# Side-chain changes in a nanobody directed at a luciferase domain-containing protein

The target was the luciferase domain-containing protein of Limnohabitans planktonicus.

Target sequence: MHKLKQFLPQKIYLPHTMKLSDKGPIKPPPTMPGLLGDLVETIQKWPGVISATHWDLYRPSVADGADFYIGDNEIGHIHFDGEAHVATDAQISQSFIEQGKAQPFRYRADPTYRHWTQVKITNPTHCENTLALFRANYERLTVLARPVTC

Starting nanobody, numbered sequentially rather than by an antibody scheme: QVQLQESGGGLVQAGGSLKLSCTASGLTGDNYVLGWFRQIARKKREFVASIGGVSGFTNYLDSVKGRFIISRDDAKNTLYLQMNSLKPEDTAVYYCAALVPTYDLGGFTGWDYWGQGTQVTVSS

Predicted starting complex, target first:
């Protein structure tokens, strides 16, 4: 998926998300029906969130969901099939996994995704867990975007 | 409109405990990230702890992890910092602060609202 990052030297190998502009054309996110639509629309209204089409891994001109960003940092993305992938740090990841509210992201073998989490959304409880997970990461990234004044 | 006021500072012996409070007025809802910073004499202001407004997630300066506990009571619009196992190097002016979660490409730095500070002095 992010093949170029696999060639970076280890000493500068810090986990970070791919910029939205590097994923493909920036287009309005698709609408989604039902519980997914309500979830996506809620996140899209958070101040500073940029949401765009999430492209299919193997067919880069095919929409596969919605991306959510704060500046150059991905919060996460939600696929049409209800898979939510969240670019969490170690603390948020461990907390939600320990509570049984999220799972480790399936591609964590890649150091870029080492602390990412996932939720397969099939019911309202999964929506609540996903919303809480996205909110935790959103708040973290807004703090990181506002460094301490000297 | 938003005003933050710290209290609970004072003098305490090393190994002791102190609980700081920060009352907020003008906050609308629980959207704000709240935090504590400190300024040791002749040093830059440094982050101590934060707690997410909606998420409730906490973050701590490494040197205070396990000793300090941040919490909030939204019904009272009050932020707390329970400081345990205090050391002389914790001596500082402690500030509470609030951050509106958002992103601004204009390059704003620092947090949006600040209290006036409360002195904590830890004696040997």

All structures and effects on binding were predicted by computation, and none was measured.

1. With L99E in CDR3, predicted affinity for the target fell sharply. The leucine had rested against target V143 and R146, whereas the variant could not be placed reliably. Although glutamate can pair with arginine, burying a charge beside V143 probably cost too much. The starting design remained the parent sequence.

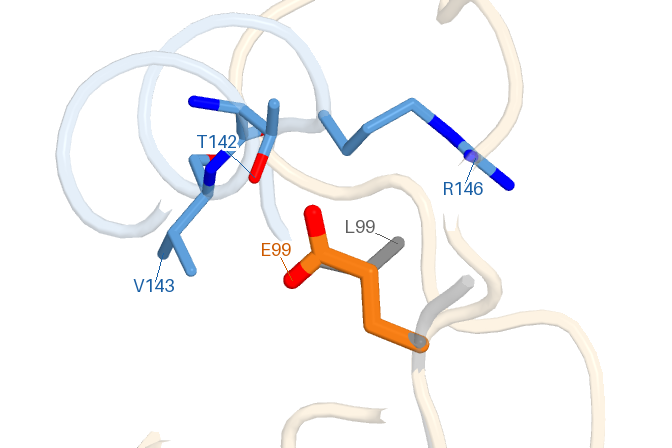
L99E beside target T142, V143 and R146, with the old side chain gray, the new one orange and target residues blue. Dashes in these pictures mark polar contacts in a single prediction; some don't hold up in repeat predictions, and the text doesn't count them.

2. The computed outcome of P101A in CDR3 was a loss of binding. Proline had packed against target Y138 and T142, its backbone hydrogen-bonding to Y138. With alanine no dependable pose emerged, perhaps because a methyl group covered too little of this helical surface. Proline was retained.

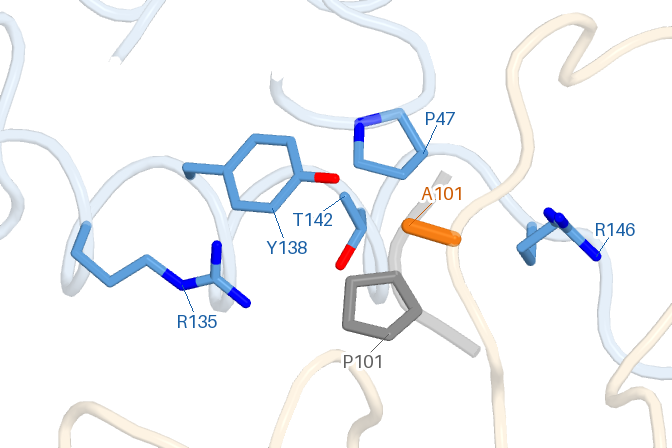
P101A with target P47, R135, Y138, T142 and R146.

3. With P101I applied, binding was predicted to be enhanced. Isoleucine lost the backbone hydrogen bond but still lay against target Y138 and T142, which its larger nonpolar side chain may have covered better. Binder D30 and N31 gained hydrogen bonds to target R135, and N31 reached target P47, while binder V33, T102 and Y103 lost packing with target E139, P47 and I70, respectively. This variant became the parent sequence.

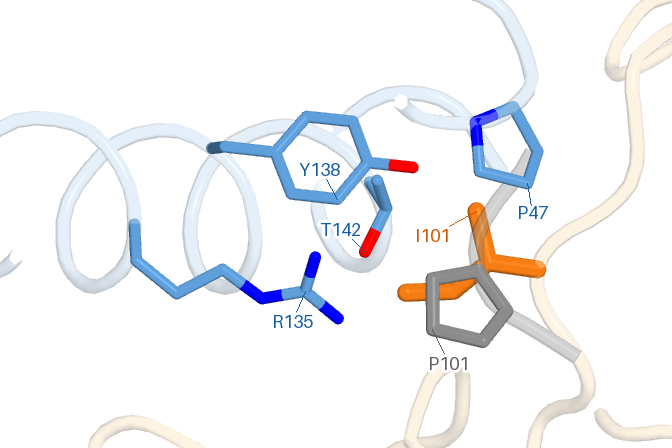
P101I with target P47, R135, Y138 and T142.

4. After V54Y in CDR2, expected affinity stayed about level. Both residues packed against target R135 and bonded through the backbone to target E139, although binder L99 lost contact with target V143. The ring apparently added nothing useful, and valine was kept.

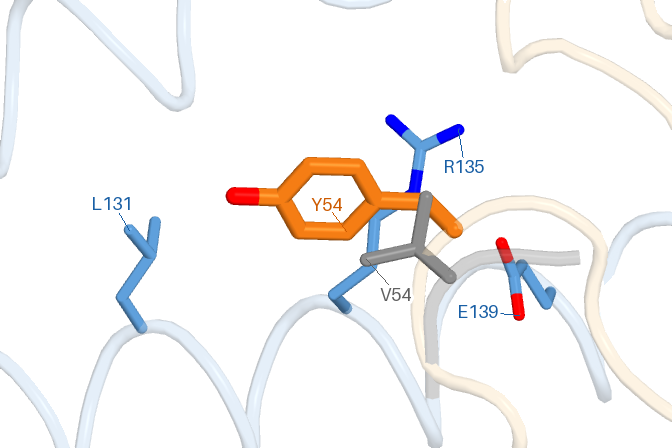
V54Y with target L131, R135 and E139.

5. The modelled outcome of Y103D in CDR3 was a gain in binding. Tyrosine had leaned on target P47, whereas aspartate hydrogen-bonded to the backbone of neighbouring G48. A short acceptor seemingly suited this target loop better than a large ring. The change was carried forward alongside P101I.

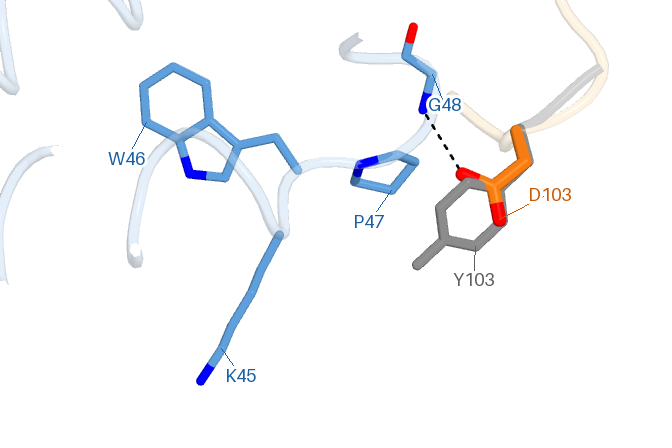
Y103D with target K45, W46, P47 and G48.

6. With V33F in CDR1, V54E and S55V in CDR2, and T102Q in CDR3 applied together, predicted binding was greatly reduced. In the parent sequence, V33 met target V143, V54 and S55 bonded to target E139, and T102 only grazed the target. The variant had no credible placement and was discarded. Crowding at position 33 or loss of the serine hydroxyl could have contributed, but neither was isolated here.

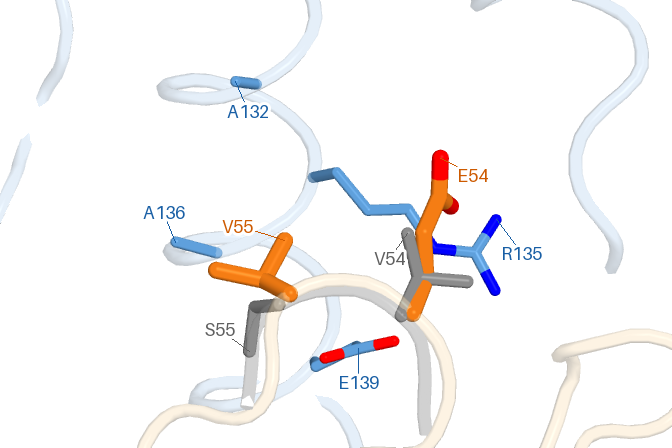
S55V and V54E with target A132, R135, A136 and E139.

7. Following D112E in CDR3, affinity was predicted to decrease. Aspartate had formed a salt bridge with target R146, but glutamate held no lasting contact. Binder K44, L99 and G110 also lost interactions with target C150, V143 and R146, respectively. Since the charge was unchanged, side-chain length probably mattered. Aspartate stayed.

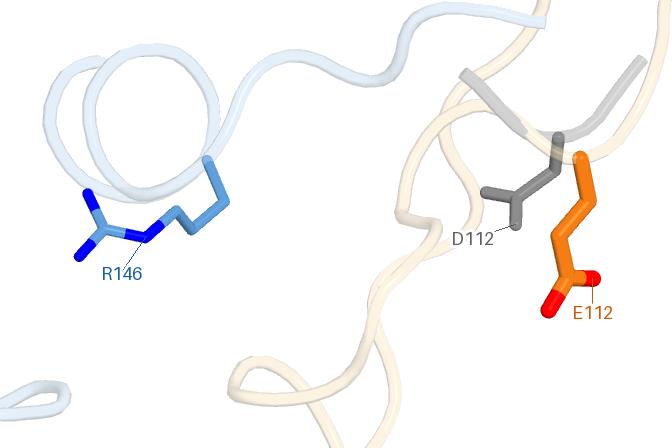
D112E with target R146.

8. The outcome of G110L in CDR3 was a computed loss of binding. Leucine kept the backbone hydrogen bond to target R146 but exchanged glycine's backbone-to-backbone bond with target P147 for packing. Binder D112 lost its salt bridge, and binder W114 replaced K44 against target C150. The added packing apparently did not repay the lost polar bonds, and glycine was retained.

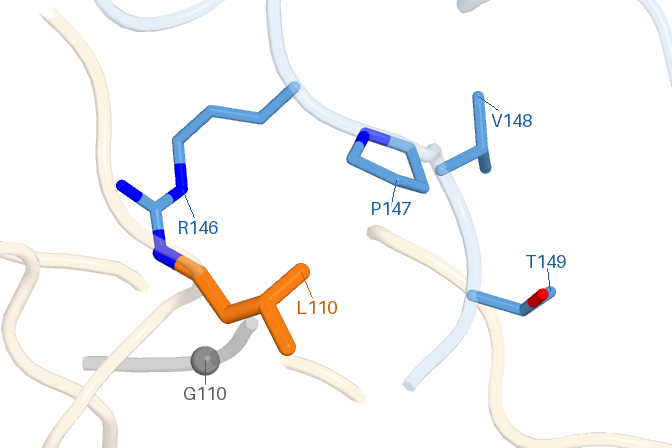
G110L with target R146, P147, V148 and T149.

9. With L105M applied in CDR3, modelled binding was roughly maintained. Leucine had touched target G48 and I70, while methionine lay against T142 and R146 instead. One patch of packing seemed to substitute for the other, and the parent sequence was unchanged.

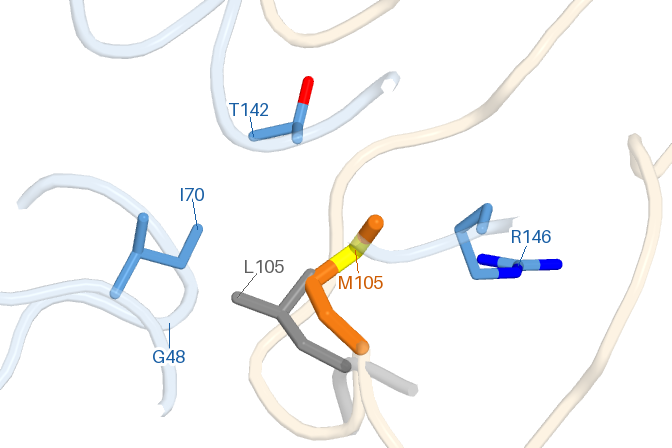
L105M with target G48, I70, T142 and R146.

10. On introducing S55M in CDR2, expected affinity dropped steeply. Serine had touched target A136 and bonded to target E139 through both backbone and hydroxyl. Methionine kept the backbone bond and extended the packing to target A132 and R135, but the side-chain bond disappeared, as did the contact of binder K44 with target C150. The hydroxyl was probably worth more than the added nonpolar surface, and serine was kept.

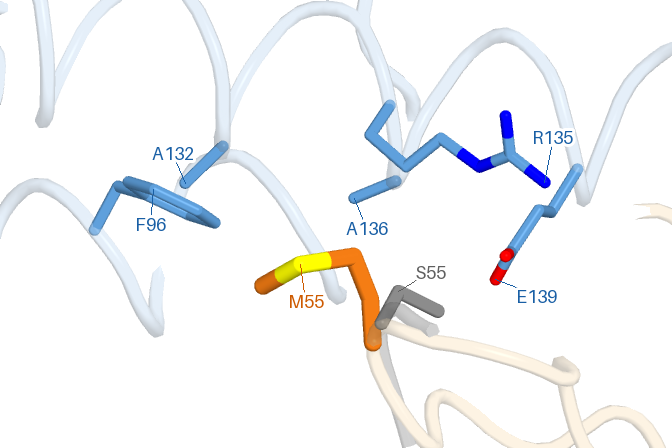
S55M with target F96, A132, R135, A136 and E139.

11. The joint outcome of G56E and T58Y in CDR2 with T102V and D112P in CDR3 was a large predicted loss of binding. Binder G56 and T102 had made only marginal contact, the T58 backbone had bonded to target Q91, and D112 had paired with target R146. No trustworthy complex was obtained. Proline could not have preserved that salt bridge, but its share of the loss was unknown. None of the changes was kept.

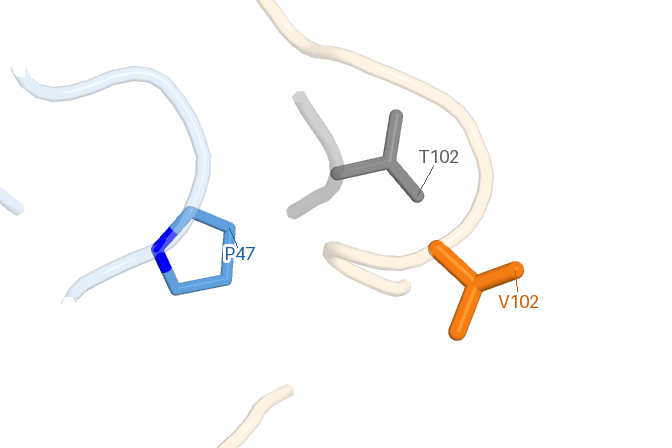
T102V with target P47.

12. With V33Y applied in CDR1, computed binding was severely reduced. Valine had sat against target V143, and the tyrosine variant found no convincing pose. An aromatic ring was probably too large here, consistent with the earlier variant containing V33F. Valine remained.

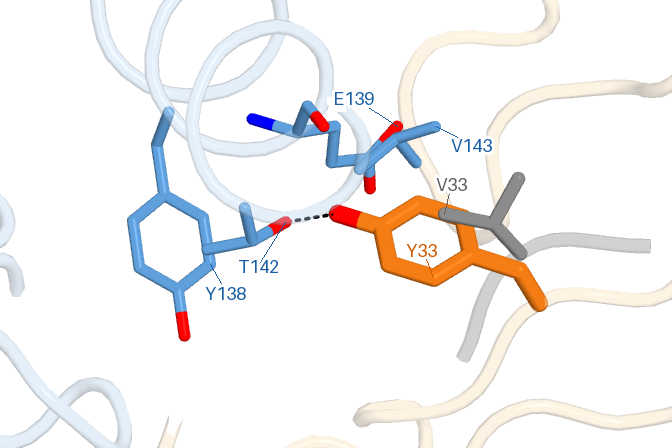
V33Y with target Y138, E139, T142 and V143.

13. After G52A in CDR2, predicted affinity hardly moved. Glycine had only brushed target E139, whereas alanine packed against it. There seemed to be room for a methyl group but little benefit from it, and the change was not adopted.

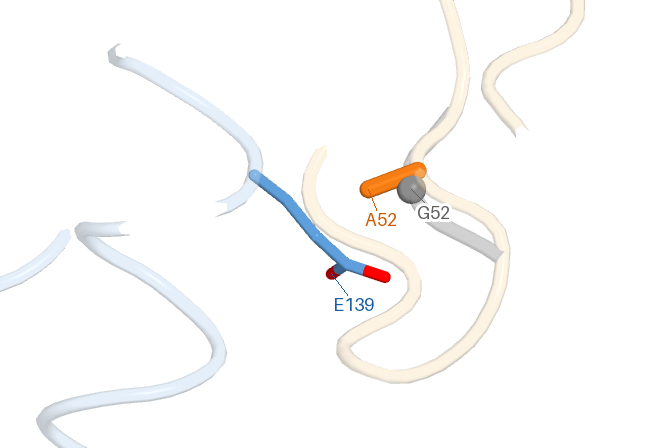
G52A with target E139.

14. The expected outcome of I101D in CDR3 was a large loss of binding. Isoleucine had covered target Y138 and T142, while the aspartate variant could not be positioned with confidence. Taken with the alanine and proline results, this suggested a site that rewarded nonpolar bulk and tolerated negative charge poorly. Isoleucine was retained.

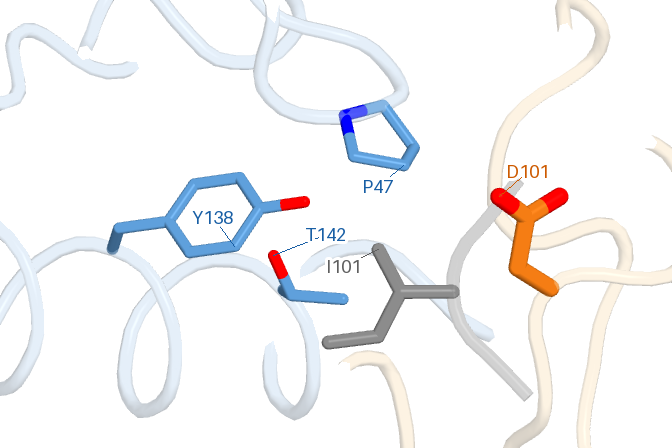
I101D with target P47, Y138 and T142.

15. With V100E applied in CDR3, binding was predicted to be essentially maintained. Both residues merely skirted target R146, and glutamate formed no salt bridge. Unlike its neighbours at 99 and 101, this position accepted an acid, probably because it lay at the margin of the interface. The parent sequence stood.

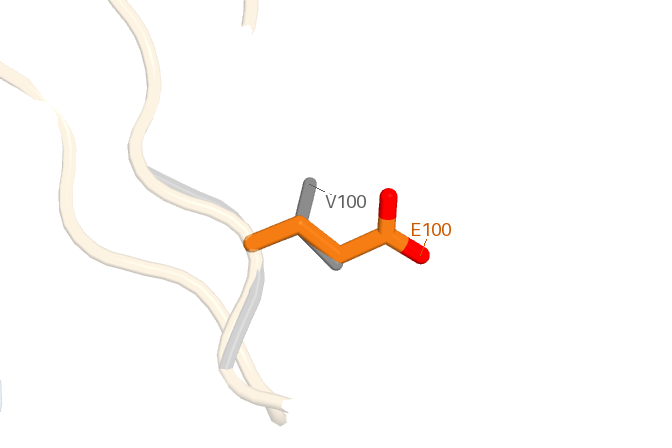
V100E, with no target residue near enough to be drawn.

16. The combined outcome of T102S, G106P, F108P and T109P in CDR3 was a modelled gain in binding. Where F108 had scarcely reached target R146, the P108 backbone hydrogen-bonded to it, while the other three new residues made only glancing contacts. Binder S55, D103 and W114 gained packing with target R135, P47 and V148, respectively, and binder D30 lost its bond to R135. The prolines may have stiffened the loop in a suitable shape, although no single change could be credited. All four entered the parent sequence.

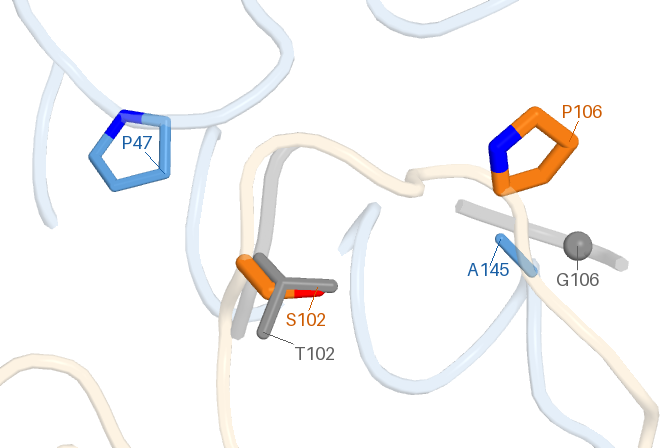
T102S and G106P with target P47 and A145.

17. With G52I in CDR2, computed affinity fell far below that of the parent sequence. Glycine had lain just within reach of target E139, and the variant gave no reliable pose. Since alanine had been tolerated, the larger, branched isoleucine probably crowded the hydrogen bonds around E139. Glycine was kept.

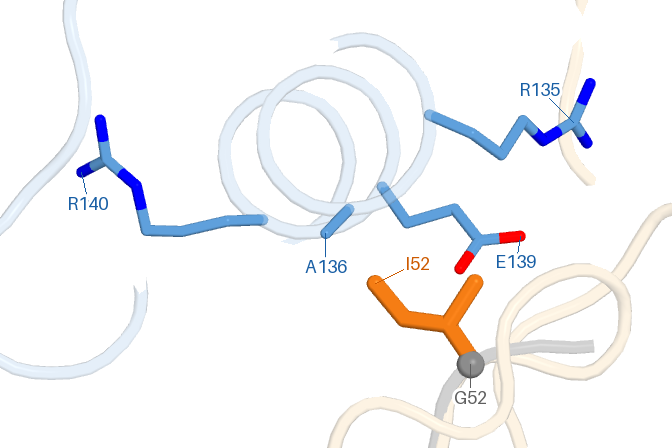
G52I with target R135, A136, E139 and R140.

The best design overall was variant 16, which carried P101I, T102S, Y103D, G106P, F108P and T109P. It was predicted to bind far better than the starting nanobody, with a confidently modelled interface.

Final sequence: QVQLQESGGGLVQAGGSLKLSCTASGLTGDNYVLGWFRQIARKKREFVASIGGVSGFTNYLDSVKGRFIISRDDAKNTLYLQMNSLKPEDTAVYYCAALVISDDLPGPPGWDYWGQGTQVTVSS

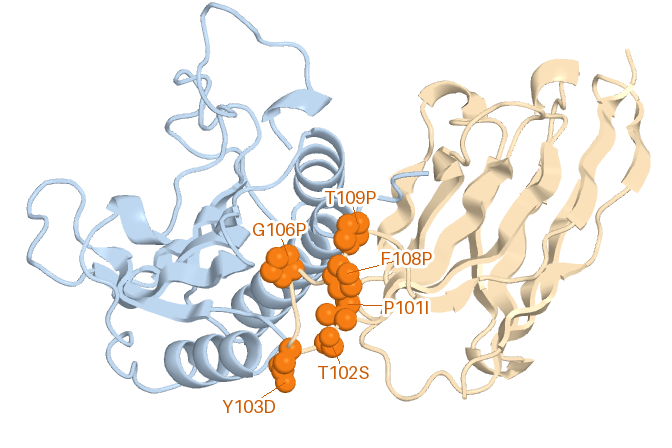
The whole final complex, with the target pale blue, the binder pale orange and side chains that differ from the start as orange spheres.

The predictions favored a binder that engaged two charged target residues precisely. Target E139 took hydrogen bonds from the backbones of binder V54 and S55 and from the S55 hydroxyl. Target R146 paired with binder D112, for which glutamate was a poorer substitute, and bonded to the backbones of binder P108 and G110 in a proline-rich loop.

Between these anchors, the models favored aliphatic side chains: binder V33 and L99 against target V143, and binder I101 against target Y138 and T142. A short hydrogen-bond acceptor at binder position 103 suited the backbone of target G48. Binder F57 against target Q91, I92, S95 and A136, and framework contacts with target V148 and C150, extended the interface, although these binder residues were never varied.

The predictions argued against acids at binder positions 99 and 101, an aromatic ring at 33, bulky replacements for G52 or G110, and loss of the hydroxyl at 55. Positions 54, 100 and 105 tolerated the single changes tried without benefit. Extra packing did not improve predicted binding where it displaced the hydrogen bonds of binder S55 or G110.